Engineer: Our target is the DNA repair protein RecO from Candidatus Paceibacterota, possibly just one domain of it: MLNKSKSFITQGIVIKRSNVGETDKVVTFITQDHGKLVGIAKGVRSLKSSKRAHLEPGNLVKIFVIETKSMPIITQTSLLDPVQSSTRSSLADIRSLSQILEVFDRLFMEGDGDQKAYLQALKLREAVLIDRSHNRIQPLLSDLIEYLGYQNFTETPHHSILDYVAEITERKMKSFEYLRVK

The starting design is a 73-residue minibinder: SREERRERIRDAVTEAFAEYFQGGGDVATLGRVLKAILRAAPEEDREDFFAVVREFAEFLDPEDYDEVMRRVR

Computed backbone of the complex, before any changes:
């Protein structure tokens, strides 16, 4: 019996991307109903390809995905909410966003979606991009971490939530310095 | 049940669009396939069919989507 391709529409946050060969990109999303999704975006060679612009880290997008025996293919994208806007852009906001995206990458698992975790990720993204409140970021991160099954940050000896995330994921955070406040 | 029929419609429509996106965007073929799906469905399921098709609208140029819908109706 032959395997059939599965295809679906979902929405998600672009959390990272990397080049593959000269023309393709591997993109990682946190999705509403398919968990952390890693897929290949083809056809980004076009100078006017909107796919490239939509797939910037932090963007909220709607995607059409074709499952394959190997890596899923992202064939279509639609931009739902961009990171870049005249009312949001600042260096501090972008650095904080990069740190949150790294946290998402380390804490979310591939496969089954968890809509509550996704909504918490959306709230975190919003807090970084719109509210700019440092006081909201740590509680929201603590709530997400606890929801995902880890010990509540406030009950640990850690002084920094990013240090705690690094410990529970056994990796040093690459963007660690951006979420520190004096 | 209606839920089972809606899921079969969703699967069929999704497959039609997958072929369209992978196959170079032949609007005439997409229109024919979608029309065949609609004609095979009970009249009471027409609204469900069009609701599913609308989920793909933003992935097409407006002119192509309009042409697809013209061929389906």
């Amino acid at each position: 019996m032959l395997n059939k391709s599965k295809s679906f529409i979902t929405q998600g946050i672009v959390i990272k991307r990397s080049n593959v060969g000269e023309t393709d990109k591997v993109v990682t999303f946190i999705t509403q109903d398919h968990g952390k999704l890693v897929g290949i975006a083809k056809g980004v060679r076009s100078l006017k390809s909107s796919k490239r612009a939509h797939l910037e880290p932090g963007n909220l997008v709607k995607i059409f995905v074709i499952e394959t025996k190997s890596m899923p293919i992202i064939t279509q994208t639609s931009l739902l909410d961009p990171v870049q806007s005249s009312t949001r852009s600042s260096l501090a906001d972008i650095r904080s966003l990069s740190q949150i995206l790294e946290v998402f990458d380390r804490l979310f698992m591939e496969g089954d979606g968890d809509q509550k975790a996704y909504l918490q990720a959306l709230k975190l993204r919003e807090a970084v991009l719109i509210d700019r409140s440092h006081n909201r970021i740590q509680p929201l991160l603590s709530d997400l971490i606890e929801y995902l099954g880890y010990q509540n940050f406030t009950e640990t000896p850690h002084h920094s939530i990013l240090d705690y995330v690094a410990e529970i994921t056994e990796r040093k955070m690459k963007s660690f310095e951006y979420l520190r406040v004096k | 049940s209606r839920e089972e029929r809606r899921e079969r419609i969703r699967d069929a429509v999704t497959e039609a669009f997958a072929e369209y996106f992978q196959g170079g965007g032949d609007v005439a073929t997409l229109g024919r396939v979608l029309k065949a799906i609609l004609r095979a469905a009970p009249e009471e399921d027409r609204e469900d069919f069009f609701a599913v098709v609308r989920e793909f609208a933003e992935f097409l140029d407006p002119e192509d989507y309009d042409e697809v819908m013209r061929r389906v109706r």

How does it sit?

Analyst: Every structure and outcome here is a computed prediction, with nothing measured. The binder lays helices 1 and 3 across the target's strands. From helix 1, T14, A18 and F21 meet target F64, and Q22 touches target I66. From helix 3, F56 covers target I9 and F64, with F59 settled alongside, while E55 and E58 engage target K62.

Engineer: That design is our baseline. How does a candidate with F to T at position 59 fare?

Analyst: Worse, in the prediction. The helix 3 phenylalanine lies against target I9, K62, I63, F64, Q76, T77 and S78. With threonine, the binder has no reliable placement. A short, polar side chain probably cannot cover that broad patch.

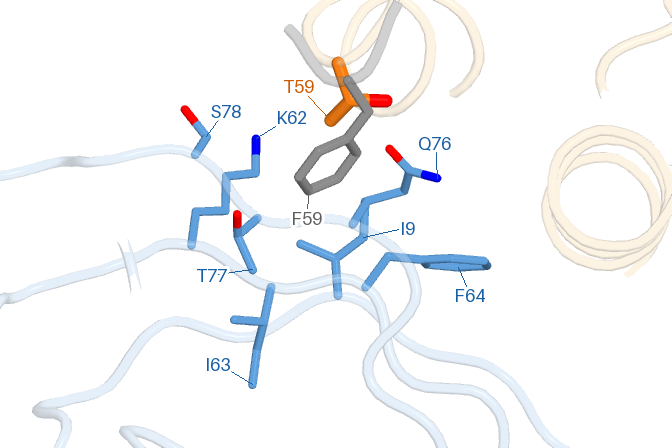
F to T at position 59 is overlaid on the earlier pose near target I9, K62 and F64, with the old side chain gray, the new one orange and target residues blue. Dashes in these pictures mark polar contacts in a single prediction; the description keeps to bonds found in a majority of the models.

Engineer: Is E to Q at position 55 a help, a hindrance or neither?

Analyst: Neither, by the prediction, so the baseline stays. This helix 3 residue hydrogen-bonds to target K62 through the backbone in both versions, which suggests its charge is dispensable. Binder F59 also gains a backbone hydrogen bond to target K51, without evident benefit.

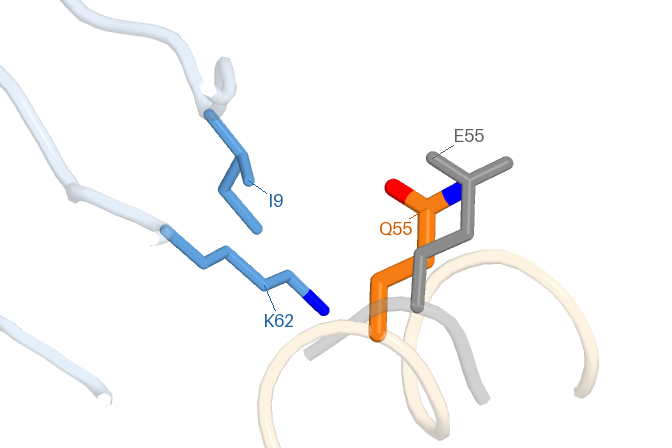
E to Q at position 55 is shown with target I9 and K62.

Engineer: Should I expect E to R at position 58 to leave binding intact or change it?

Analyst: Expect a change for the worse. The helix 3 glutamate touches target S78 and forms a salt bridge with target K62. With arginine, the pose becomes uncertain, plausibly because a positive charge now faces the lysine.

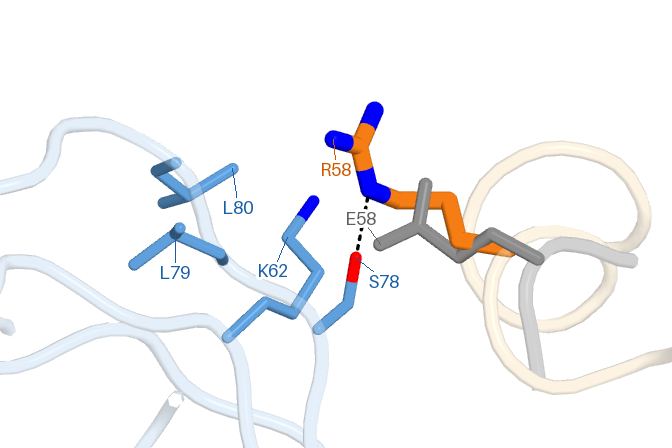
E to R at position 58 is shown with target K62, S78, L79 and L80.

Engineer: How does F to L at position 56, with E to K at 58 and F to R at 59, compare?

Analyst: It is predicted to fare worse, with no dependable pose. Helix 3 gives up both rings that cover target I9 and F64, along with the acid paired with target K62. Any of these losses could be responsible.

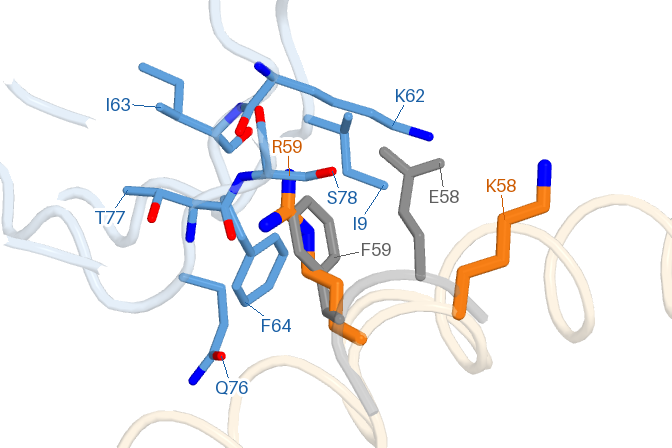
F to R at position 59 and E to K at 58 are overlaid on the earlier pose near target I9, K62, F64 and S78.

Engineer: What is your verdict on F to Y at position 59?

Analyst: A predicted hindrance. Tyrosine adds only a hydroxyl, yet the binder no longer finds a convincing position. I infer that the site around target I9, K62 and F64 fits phenylalanine closely, with little room or no partner for a polar tip.

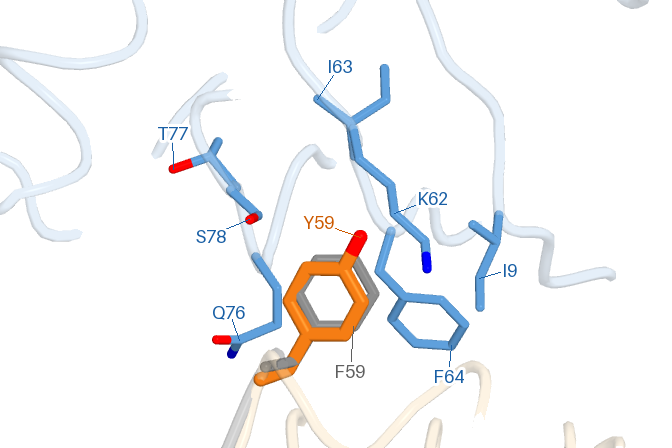
F to Y at position 59 is overlaid on the earlier pose near target I9, K62, F64 and Q76.

Engineer: Would E to R at position 7, T to A at 14 and E to D at 58 together change binding?

Analyst: Yes, for the better in the prediction, and this becomes the baseline. On helix 1, position 7 makes no lasting contact either way, and A14 only grazes target S7 and F64, where threonine rested. D58 keeps the salt bridge to target K62 but sheds the glutamate's packing. These contacts don't explain the gain, and no single substitution can take credit.

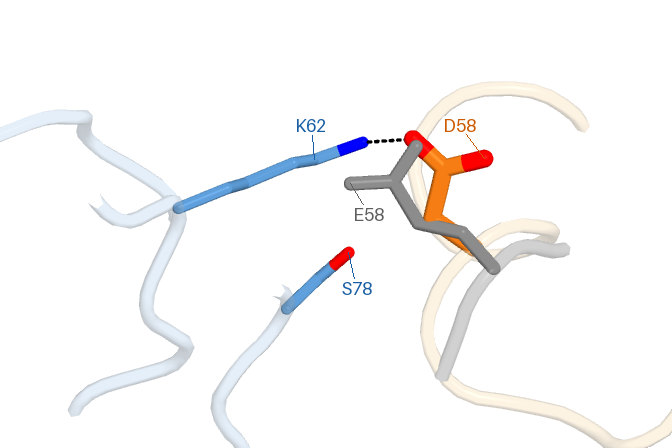
E to D at position 58 is shown with target K62 and S78.

Engineer: How does E to Y at position 15, with Q to Y at 22 and F to W at 59, fare?

Analyst: Far worse, as modelled, with no trustworthy pose. In this baseline, binder E15 forms a salt bridge with target K4, and Q22 touches target I66. Both helix 1 residues become bulky rings, while tryptophan may overfill the site of F59. Their effects can't be separated.

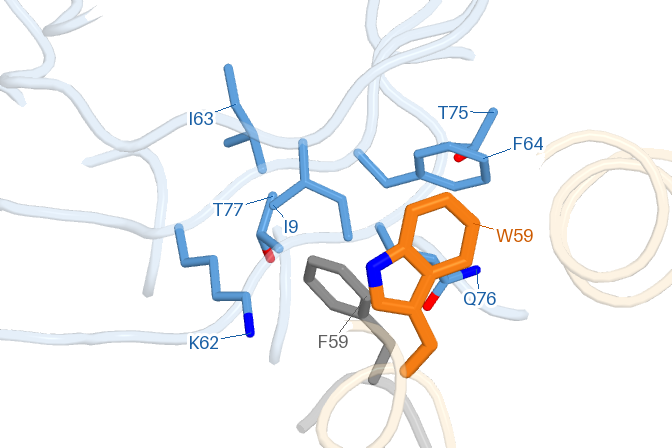
F to W at position 59 is overlaid on the earlier pose near target I9, K62, F64 and Q76.

Engineer: Does A to L at position 18 help or hinder?

Analyst: It is predicted to help, and it joins the baseline. Both side chains reach from helix 1 to target F64 and I66, but leucine probably fills that hydrophobic surface more fully. Binder Q22 leaves target I66, while D58 gains packing against target K62 and a backbone hydrogen bond to target S78.

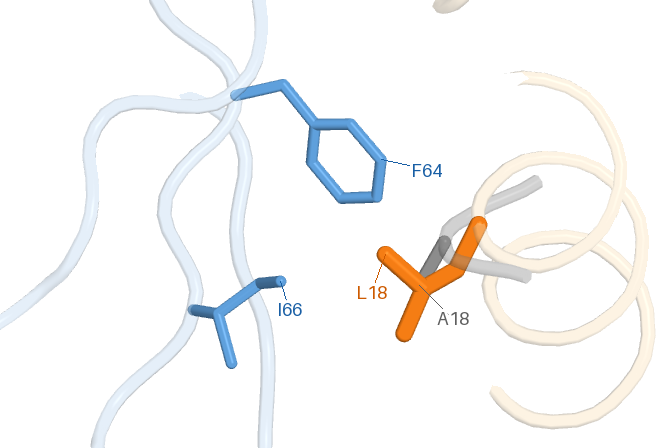
A to L at position 18 is shown with target F64 and I66.

Engineer: What should I expect from L to Y at position 18, F to Q at 21 and D to F at 61?

Analyst: A large predicted change for the worse, with the placement unresolved. Binder L18 covers target F64 and I66, and F21 covers target F64 and Q76, so more polar replacements may spoil that patch. D61 sits in a binder loop without stable target contact. The blame could be shared.

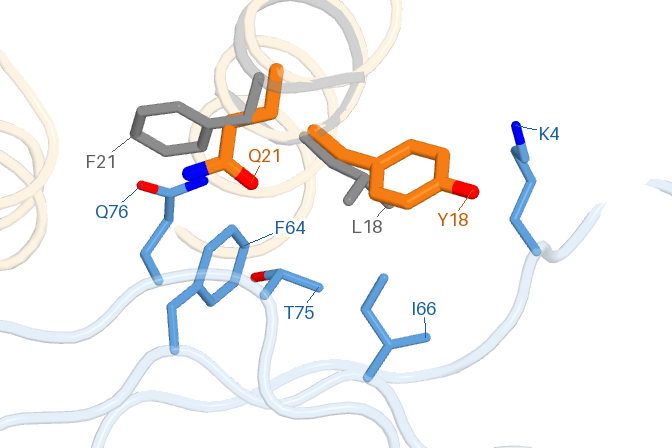
F to Q at position 21 and L to Y at 18 are overlaid on the earlier pose near target F64, I66, T75 and Q76.

Engineer: How does E to W at position 15 compare with the baseline?

Analyst: It fares far worse in the prediction. The glutamate now only brushes target K4, whereas tryptophan lies against it, so added contact need not mean improvement. The contacts don't explain the drop, though a large ring may be awkward at this edge.

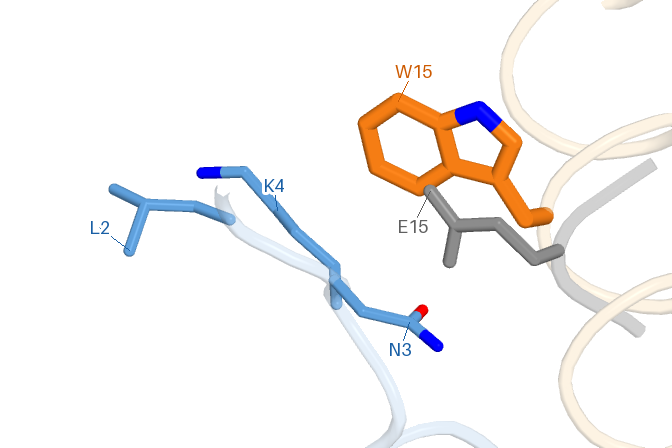
E to W at position 15 is shown with target L2, N3 and K4.

Engineer: Your verdict on F to N at position 21?

Analyst: A major predicted hindrance. The helix 1 ring rests against target F64 and Q76, and with asparagine no clear pose emerges. A small amide presumably cannot replace that nonpolar cover.

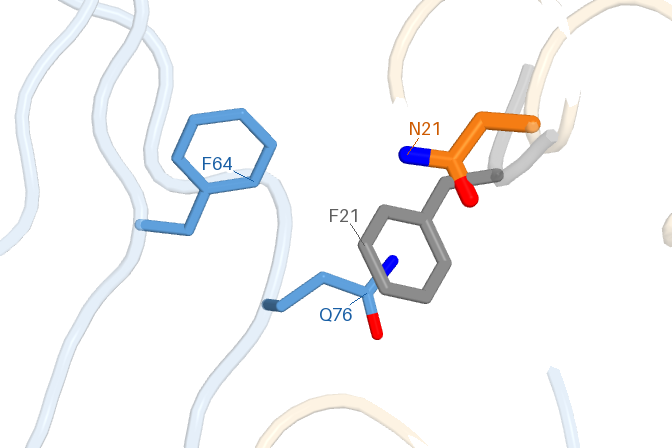
F to N at position 21 is overlaid on the earlier pose near target F64 and Q76.

Engineer: Would E to R at position 15, F to H at 56 and F to L at 59 leave binding intact?

Analyst: No, expect it to get much worse. The binder's placement becomes doubtful. Arginine brings positive charge near target K4, and both phenylalanines over target I9 and F64 give way to smaller side chains. Lost hydrophobic coverage is a plausible cause, but it isn't isolated.

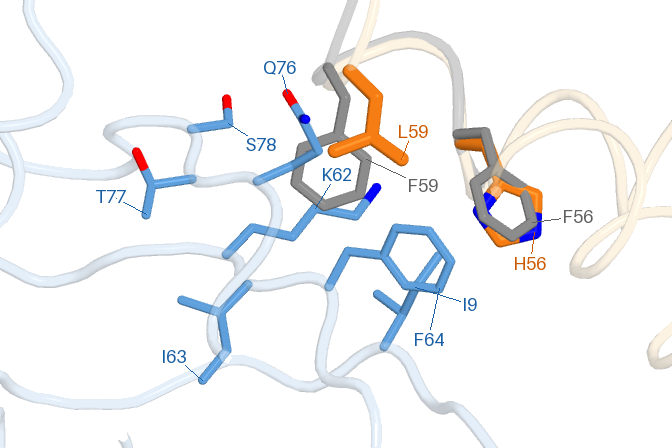
F to L at position 59 and F to H at 56 are overlaid on the earlier pose near target I9, K62 and F64.

Engineer: How does R to F at position 10 fare?

Analyst: Far better, in the prediction, so it enters the baseline. The helix 1 arginine has no consistent target contact, while phenylalanine lies along target S7, F8 and I9. Binder A14 also settles against target F64. The ring seems to extend the hydrophobic interface along the strand.

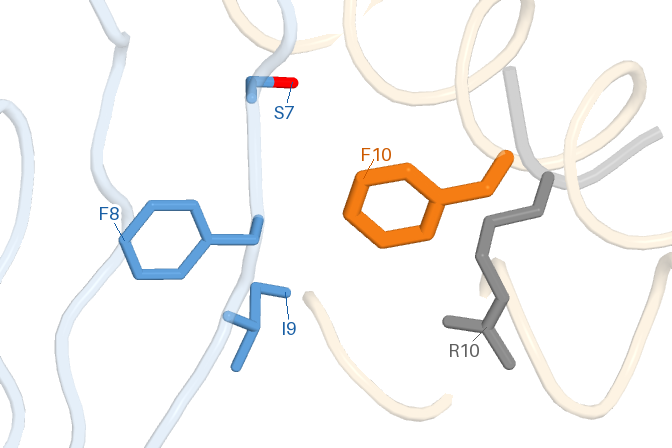
R to F at position 10 is shown with target S7, F8 and I9.

Engineer: Is E to P at position 55 a help or a hindrance?

Analyst: A severe hindrance, as computed. The backbone hydrogen bond to target K62 survives, but binder F10 loses target I9, A14 loses target F64, and D58 loses its packing against target K62. Proline likely distorts helix 3 and shifts the whole fit.

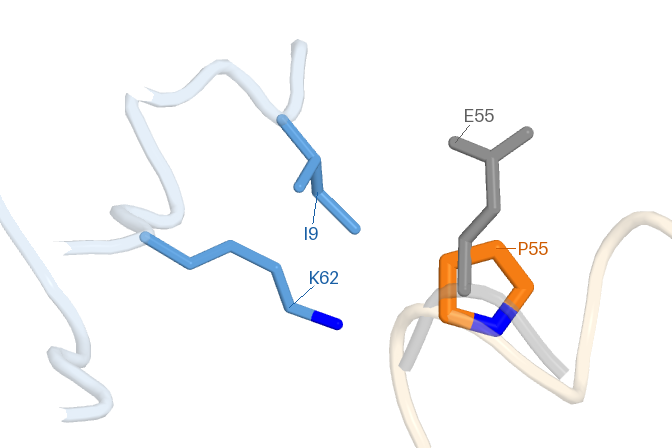
E to P at position 55 is shown with target I9 and K62.

Engineer: Should I expect E to N at position 15 to change binding?

Analyst: Expect it to stay about the same, so the baseline keeps its glutamate. Neither residue holds a target contact in this setting, and a modest polar side chain seems sufficient.

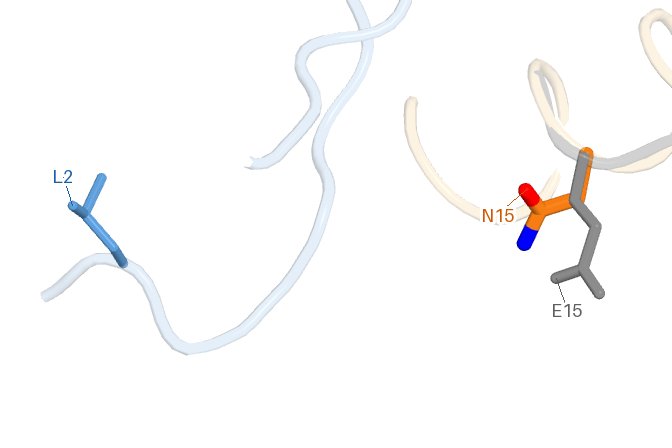
E to N at position 15 is shown with target L2.

Engineer: How does F to M at position 10, with L to Q at 18 and F to M at 59, compare?

Analyst: It is predicted to fare far worse, without a credible pose. Binder L18, now against target I66 and T75, turns polar, and flexible methionines replace the rings flanking target I9. Each substitution could weaken the packing.

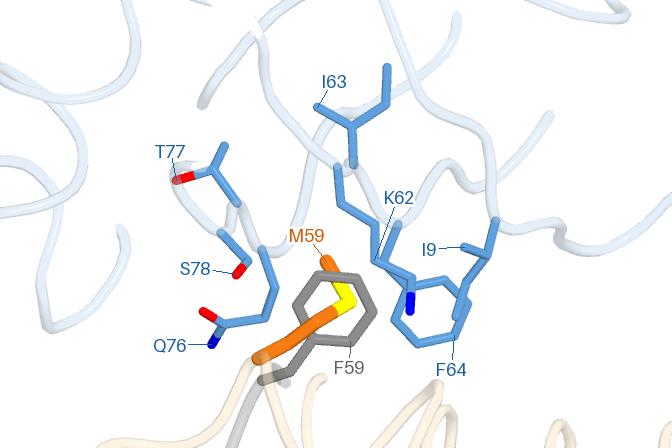
F to M at position 59 is shown with target I9, K62, F64 and Q76.

Engineer: And your verdict on E to G at position 15, L to A at 18 and E to A at 55?

Analyst: A large predicted hindrance. Position 15 still makes no contact, and A55 keeps the backbone bond to target K62. A18 touches target F64 but lacks leucine's reach to target I66 and T75. That fits leucine's earlier benefit, though glycine may also destabilize helix 1.

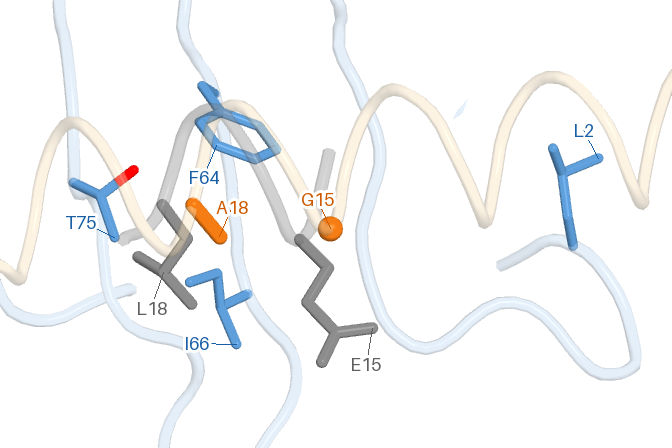
L to A at position 18 and E to G at 15 are shown with target L2, F64, I66 and T75.

Engineer: Which design comes out best overall?

Analyst: The one carrying E to R at position 7, R to F at 10, T to A at 14, A to L at 18 and E to D at 58. It is predicted to bind far better than the start, with a confidently modelled interface.

Its sequence is: SREERRRRIFDAVAEAFLEYFQGGGDVATLGRVLKAILRAAPEEDREDFFAVVREFADFLDPEDYDEVMRRVR

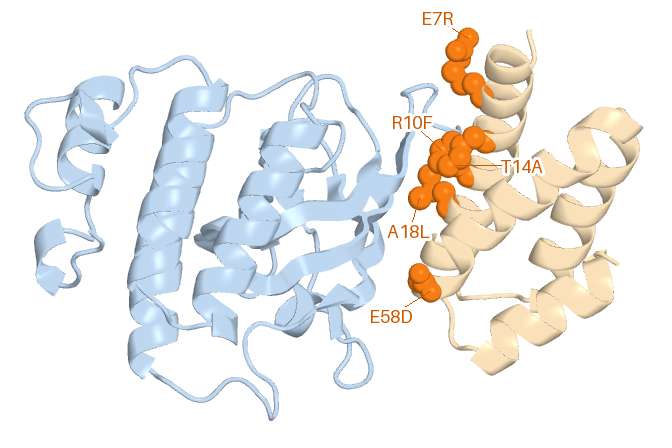
The final complex is shown with the target pale blue, the binder pale orange and side chains that differ from the start as orange spheres.

Engineer: So what does this target want from a binder?

Analyst: The predictions favor hydrophobic cover over its strands. On helix 1, that means F10 along target S7 to I9, L18 against target I66 and T75, and F21 over target F64 and Q76. On helix 3, it means F56 and F59 over target I9 and F64, with even tyrosine disfavored at 59. A14 and F56 belong to this surface, though neither position is tested alone.

Beside target K62, the predictions favor an acid at binder position 58 and an undistorted backbone at 55, where glutamate or glutamine serves. They argue against positive charge at 58, proline at 55, tryptophan at 15, and small polar replacements for the rings at 21 and 59.